Designing a minibinder against bacterial archease

Target, bacterial archease: MVTMKNKFHFIDHTGDVGVVVFGNSLKELFINAAESLFHILTELENIQEIKSKKVSLQAYSLEELIVDWLNEFIFLFDTQSLLFRRFEIEKLNNCSLEATVWGEEYKEGRHPIKTLIKAVTFHQLEIKEENRNWKAQIIFDL

Starting binder, 63 residues: MSLIEEAVKAYKNGGDIDEISKEFRERAKKILRKNPKAKEFAKKYQKEYYKFRQEMKEVLKEQ

In silico complex, binder last:
């Protein structure tokens, strides 16, 4: 399980897409959550690491922070046609995140759109830690 | 003038979309967090953020 599905797996959810995300650190949890988003949206492996963006977020809770993190990628896709493959988190605590993310512009014919994502919400959002193992449940609104 | 209208105006005046988005999030949260109920904050913020994203998507398409 952990080795083959060590990043995330999908759960059954009516009309939406649910994911359970794992990490051996909070940074890894956030990285794997971002990968799950781009796996839903397109073929993650087809995204080249040509262009970078800096992401700087401030939040009042960890739950708010992960929602902001994921919604930022939907914003960047919607407004700038950007897709991301690699996520380098420089600073992360319960209230703030600083990262550099790498990807490219969406190109029809190169990046198939599998499922468009409307938003990431607080609905049934859970983040838990046990013995430095992180787990999050996230519902993507379609 | 609403925060969304301010963001659109800033973009049309040559503002950086990434800085506009950051400022929108910070200001919207500050205004909505003055409400005392945390559950209502999350719902209201998500609604406002979604509106902001849709409006900016339309504005950038006109470019």
């Amino acid at each position: 399980m952990v080795t083959m599905k060590n990043k995330f797996h999908f759960i059954d959810h009516t009309g939406d897409v649910g994911v359970v995300v794992f990490g051996n650190s909070l940074k890894e949890l956030f990285i794997n959550a971002a990968e799950s988003l781009f796996h839903i949206l397109t073929e993650l492996e087809n995204i080249q690491e040509i262009k970078s963006k800096k992401v700087s977020l401030q939040a009042y809770s960890l739950e708010e922070l992960i929602v902001d993190w994921l919604n930022e990628f939907i914003f960047l896709f919607d407004t700038q046609s950007l897709l991301f493959r690699r996520f380098e988190i420089e600073k992360l605590n319960n209230c703030s995140l600083e990262a550099t993310v790498w990807g490219e512009e969406y190109k029809e014919g190169r990046h198939p759109i599998k499922t468009l994502i409307k938003a990431v919400t607080f609905h049934q959002l859970e983040i838990k830690e046990e013995n430095r193992n992180w787990k999050a449940q996230i519902i993507f609104d379609l | 003038m609403s925060l969304i209208e301010e963001a659109v105006k800033a973009y049309k005046n040559g503002g950086d979309i990434d800085e506009i988005s950051k400022e929108f999030r910070e200001r919207a949260k500050k205004i909505l967090r003055k409400n005392p109920k945390a559950k209502e904050f999350a719902k209201k913020y998500q609604k406002e953020y979604y509106k902001f994203r849709q409006e900016m998507k339309e504005v950038l398409k006109e470019q």

The target site centres on a helical stretch from E64 to Q80, where acidic side chains surround the hydrophobic I74 and F75. Strands and loops on either side contribute K53, Y60, K118, T121 and F122. The binder faces this surface with its second and third helices.

Every structure and outcome here is a computer prediction, not a measurement. Each candidate carries one or two binder mutations and is compared with the parent, the best design so far.

Candidate 1. Binder L60, in helix 3, rests against target T79. Does L60N leave the target bound more firmly? Result: No, less firmly, the model predicts. No reliable pose emerges, perhaps because the polar amide cannot replace leucine's nonpolar contact.

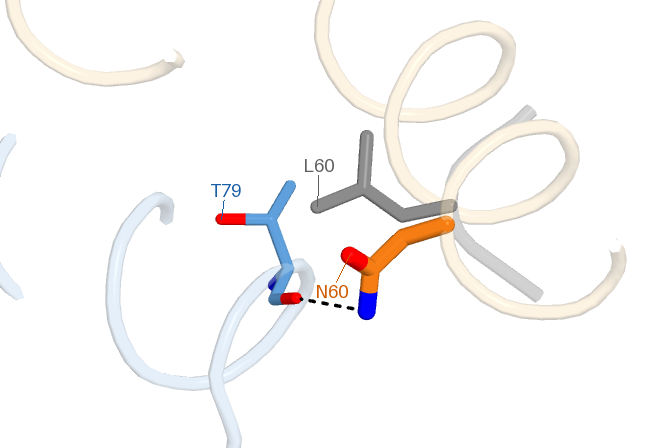
L60N beside target T79, with the old side chain gray, the new one orange and the target blue. The close-ups each come from a single predicted structure, whose polar contacts are dashed; some don't hold up in repeat predictions, and the text doesn't count them.

Candidate 2. Binder R53, in helix 3, lies against target I74 and F75, forms a salt bridge with D78 and hydrogen-bonds to the K118 backbone. Does R53M compromise binding? Result: Yes, predicted binding is compromised. Methionine keeps the hydrophobic contacts but loses both polar links, suggesting that arginine's charged tip matters.

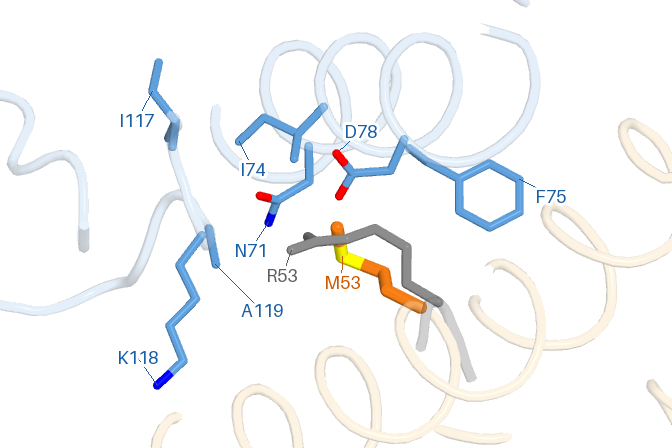
R53M with target I74, F75, D78 and K118.

Candidate 3. Binder D18, in helix 2, pairs with target K53 and hydrogen-bonds to Q80, though it sits near the like-charged E72. Binder K57, in helix 3, touches target D78. What does D18S+K57Y do to binding? Result: It severely impairs predicted binding. The pose becomes uncertain, and either lost charge could be responsible.

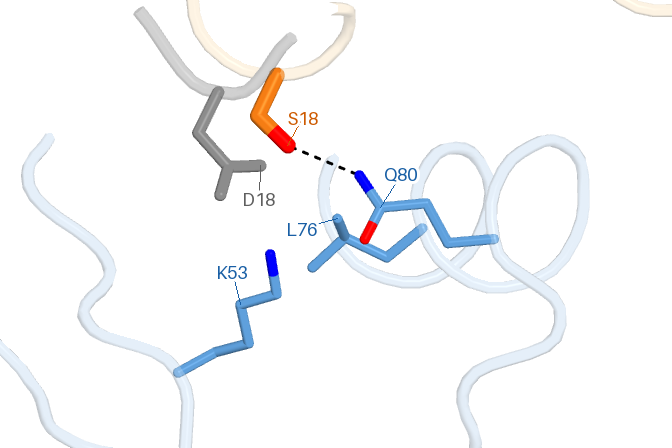
D18S with target K53, L76 and Q80.

Candidate 4. Binder I17, in helix 2, touches target F75. Is the target held more firmly with I17V? Result: No, about as firmly in the model. Valine still reaches F75, so the missing carbon seems dispensable. The starting design remains the parent.

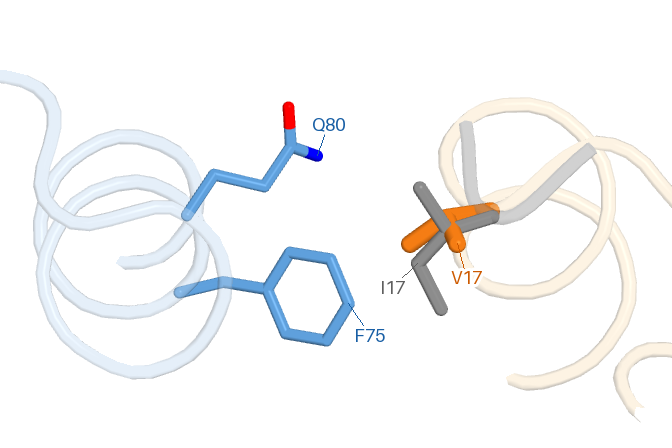
I17V with target F75 and Q80.

Candidate 5. In helix 3, binder Q46 lies against target T121 and F122, while K57 touches target D78. Does Q46R+K57L weaken binding? Result: Yes, predicted binding is much weaker, with no dependable pose. Arginine may crowd the loop, or leucine may suit the acidic D78 poorly; the pair cannot distinguish these.

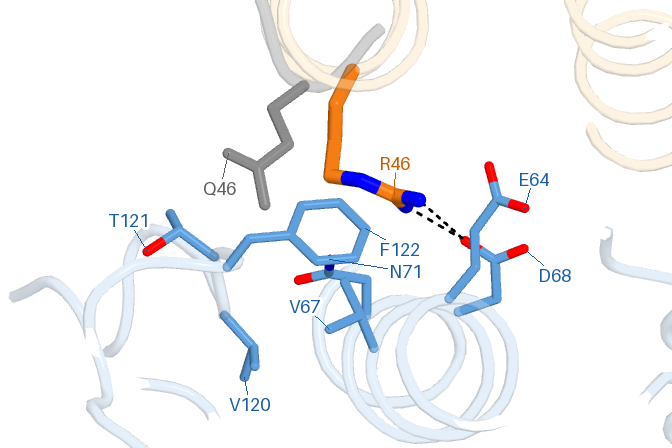
Q46R with target residues including N71, T121 and F122.

Candidate 6. Binder Q46, against target T121 and F122, now changes alone. How does Q46E affect binding? Result: It enhances predicted binding. Glutamate keeps both contacts and adds a hydrogen bond to the F122 backbone, while binder M56 comes against target F75. A carboxylate is a strong acceptor for a backbone NH, which probably explains the gain. Q46E is carried forward.

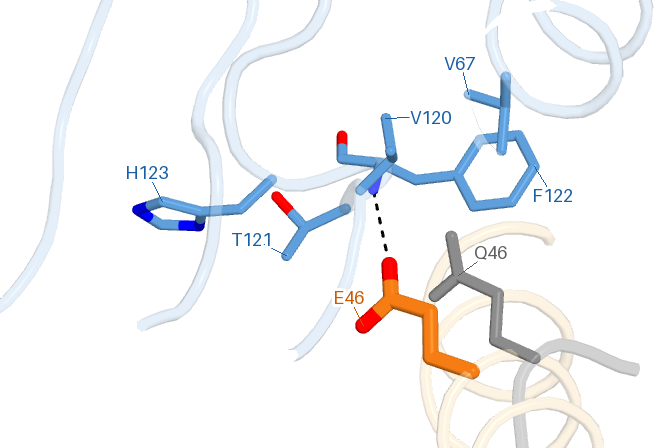
Q46E with target V120, T121, F122 and H123.

Candidate 7. Binder E46 holds the target's F122 backbone, and binder R53 links target D78 and K118. Does E46L+R53K tighten the hold? Result: No, the predicted hold is far looser, and the binder cannot be placed reliably. Leucine's side chain cannot hydrogen-bond, and lysine offers fewer donors than arginine; either might matter.

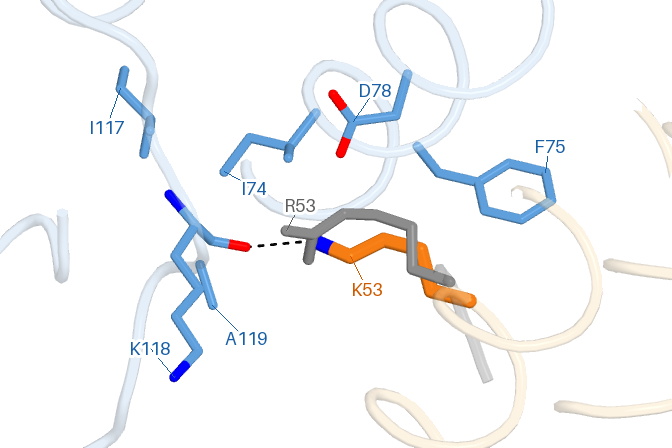
R53K with target I74, F75, D78 and K118.

Candidate 8. Binder R33, in helix 2, leans on target Y60 and forms a salt bridge with E64. Is binding compromised by R33E? Result: Yes, severely, according to the prediction. No trustworthy pose remains, probably because reversing the charge turns attraction to E64 into repulsion.

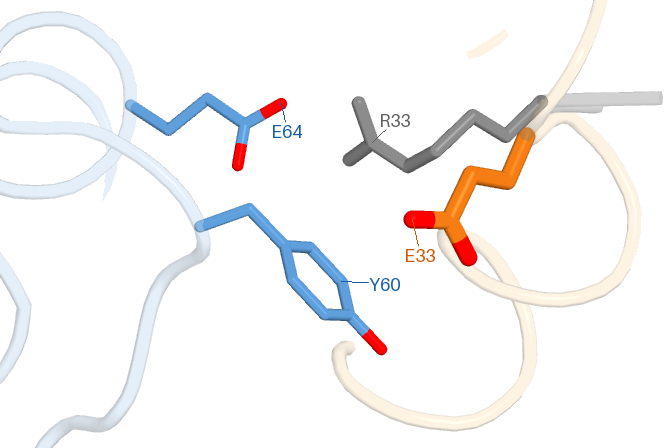
R33E with target Y60 and E64.

Candidate 9. Binder E46 touches target T121 and F122 and bonds to the latter's backbone. What does E46V do? Result: It greatly impairs predicted binding. Valine still touches F122 but loses T121 and the hydrogen bond, so it appears too short and too nonpolar.

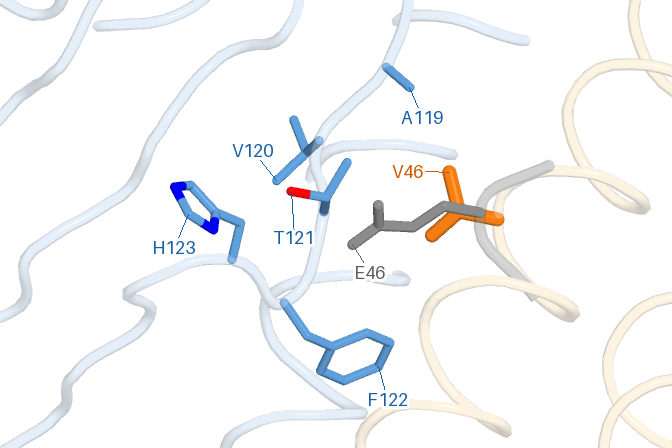
E46V with target T121, F122 and H123.

Candidate 10. Binder S21, in helix 2, touches target F75, and binder A42, in helix 3, touches target F122. Does S21V+A42E give a firmer grip? Result: No, the predicted grip is about the same. Both contacts persist. Binder K57 gains a salt bridge with target D78, while binder Y49 loses its hydrogen bond to target N71, possibly an even trade. The parent stays.

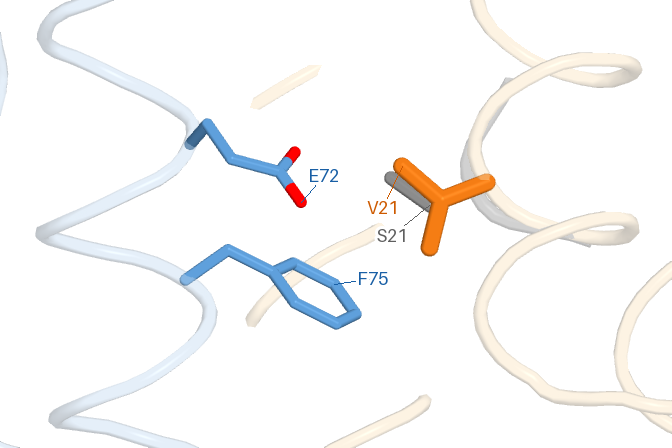
S21V with target E72 and F75.

Candidate 11. In helix 3, binder F41 only grazes target E64, and L60 rests on target T79. Does F41Y+L60F harm binding? Result: Yes, predicted binding suffers. Tyrosine reaches target Y60 and hydrogen-bonds to E64, and phenylalanine touches T79 and Q80. However, binder R33 loses its salt bridge and E46 its backbone bond, so the added bulk may displace more valuable interactions.

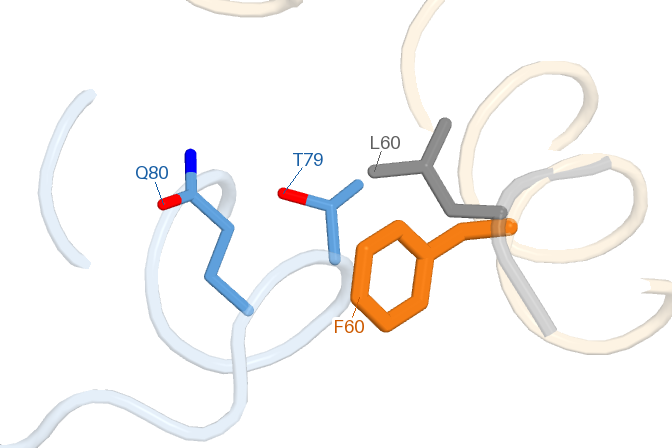
L60F with target T79 and Q80.

Candidate 12. Binder M56, in helix 3, lies against target F75. What is the effect of M56G? Result: Predicted binding falls sharply, leaving no credible pose. Glycine removes the side chain covering F75 and may also destabilize the helix.

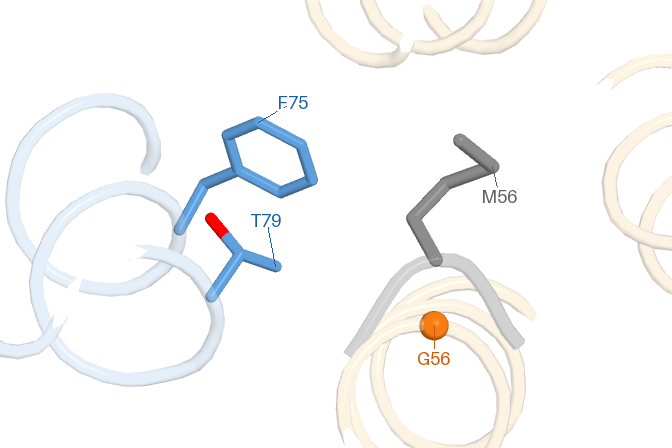
M56G with target F75 and T79.

Candidate 13. Binder R25, in helix 2, forms a salt bridge with target E72. Is the target bound more firmly with R25H? Result: No, far less firmly in the model, and the pose is uncertain. Shorter and mostly neutral, histidine is probably a poor partner for this acidic surface.

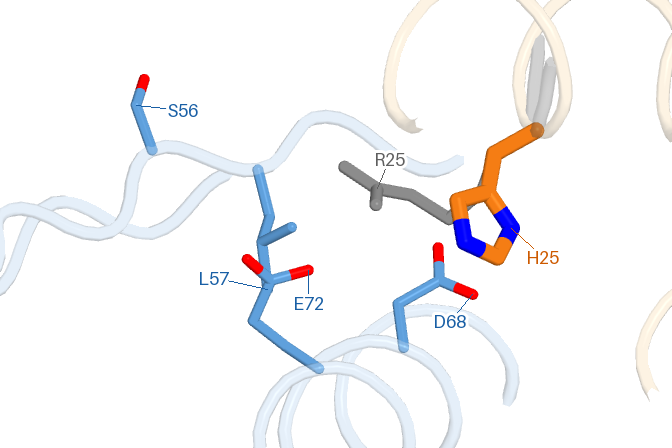
R25H with target residues including D68 and E72.

Candidate 14. Binder R53 spans target I74, F75, D78 and the K118 backbone. Does R53N compromise binding? Result: Yes, the predicted loss is large, with no reliable pose. Asparagine lacks both the charge and the reach; methionine's milder loss suggests that a long nonpolar chain does part of the job.

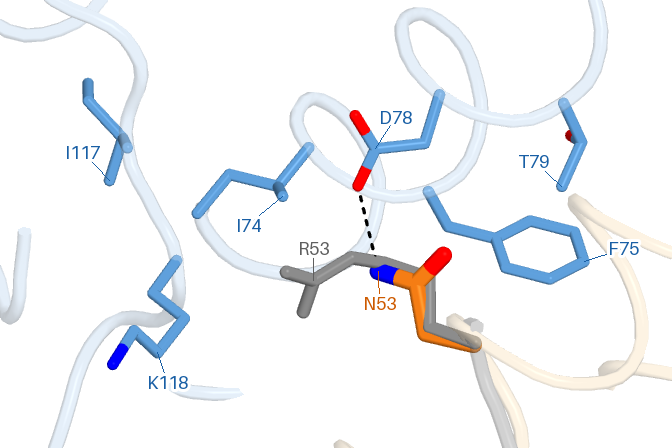
R53N with target I74, F75, D78 and K118.

Candidate 15. Binder E46, bonded to the target's F122 backbone, is the only residue changed. What does E46L do to binding? Result: It strongly impairs predicted binding. Leucine touches target V67, T121 and F122 but makes no hydrogen bond, and binder K29 loses its salt bridge with target E64. Extra packing apparently cannot replace a polar tip. This mutation alone could account for candidate 7.

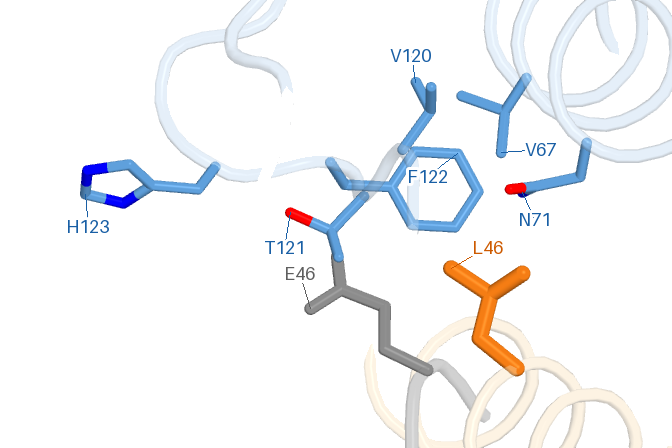
E46L with target V67, T121 and F122.

Candidate 16. In helix 2, binder S21 touches target F75, and K29 forms salt bridges with target E64 and D68. Does S21L+K29H bind more firmly? Result: No, predicted binding is far weaker, without a dependable pose. Losing lysine's charge is a plausible cause, though leucine's contribution is unknown.

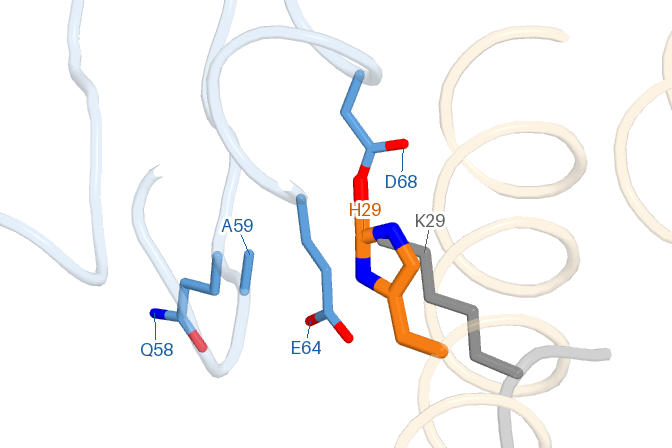
K29H with target Q58, A59, E64 and D68.

Candidate 17. Binder I17 touches target F75, and binder D18 pairs with target K53 near E72. Does I17H+D18A undermine binding? Result: Yes, heavily, the model predicts, and it finds no convincing pose. As in candidate 3, the partner for K53 is removed, but a polar histidine beside F75 could also be costly.

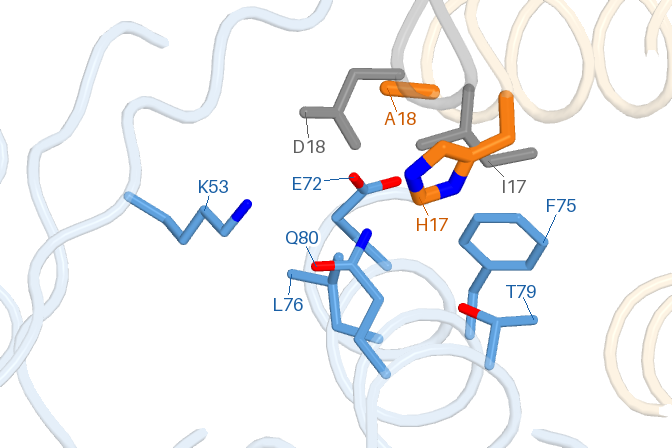
I17H+D18A with target K53, E72, F75 and Q80.

Candidate 18. Binder S21 and A42 touch target F75 and F122, respectively. What does S21K+A42K do to binding? Result: It greatly enhances predicted binding. Both lysines keep those aromatic contacts. K21 takes over the salt bridge with target E72 from binder R25, which now lies against target D68, and binder K57 pairs with target D78. Long, positive side chains probably suit this aromatic and acidic surface, although neither mutation is tested alone. Both are carried forward.

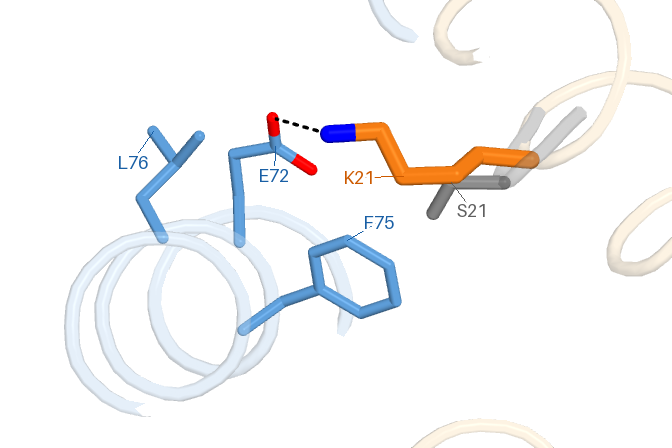
S21K with target E72, F75 and L76.

Candidate 19. Binder P36, in the loop between helices 2 and 3, makes no persistent contact with the target. Is the target held more firmly with P36Y? Result: Yes, more firmly in the model. Tyrosine makes no lasting contact either, so the contacts do not explain the gain. P36Y is kept.

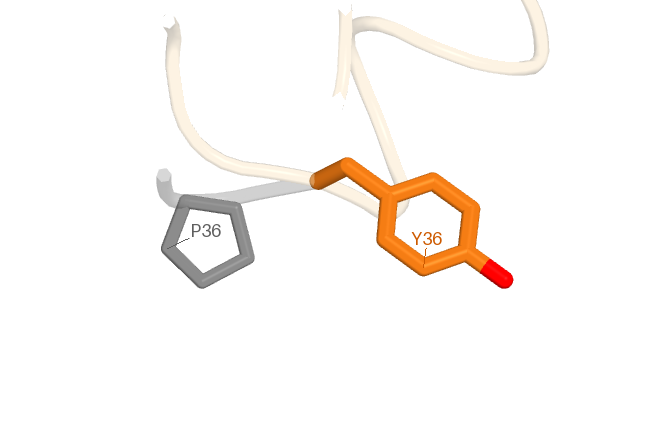
P36Y, with the old binder laid onto the new pose and no target residue close enough to draw.

The best design is candidate 19, carrying S21K+P36Y+A42K+Q46E. Its modelled interface is confident, and it is predicted to bind far better than the starting design.

Final binder: MSLIEEAVKAYKNGGDIDEIKKEFRERAKKILRKNYKAKEFKKKYEKEYYKFRQEMKEVLKEQ

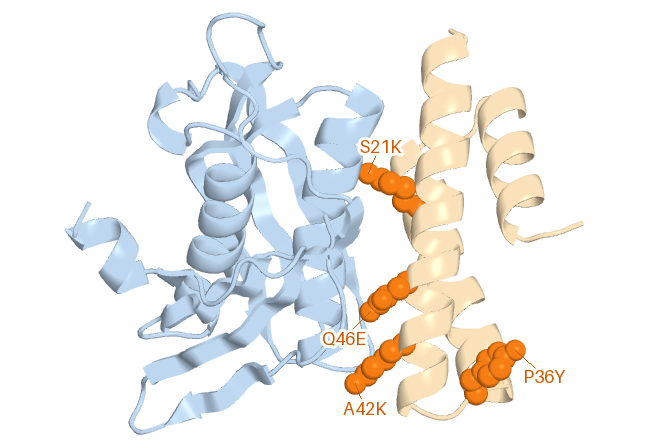
The final complex, with the target pale blue, the binder pale orange and the changed side chains as orange spheres.

What does this target want from a binder? The predictions favor long, positive side chains along its acidic helix: binder K21 at target E72, R25 at D68, K29 and R33 at E64, and K57 at D78. They particularly favor arginine at binder position 53, which combines hydrophobic packing, a salt bridge and a backbone hydrogen bond.

Target F75 is best covered by nonpolar surface, supplied by binder F52, M56 and the stems of K21 and R53. At the target's T121–F122 loop, the predictions favor glutamate at binder position 46 as a hydrogen-bond acceptor, with K42 against the F122 ring. Binder D18 pairs with target K53, although the support for keeping it, like that for K29 and K57, comes from double mutations.

The predictions disfavor nonpolar residues at binder position 46, shorter or uncharged ones at 25 and 53, a negative charge at 33, glycine at 56 and asparagine at 60. They also disfavor added bulk that comes at the expense of existing polar links.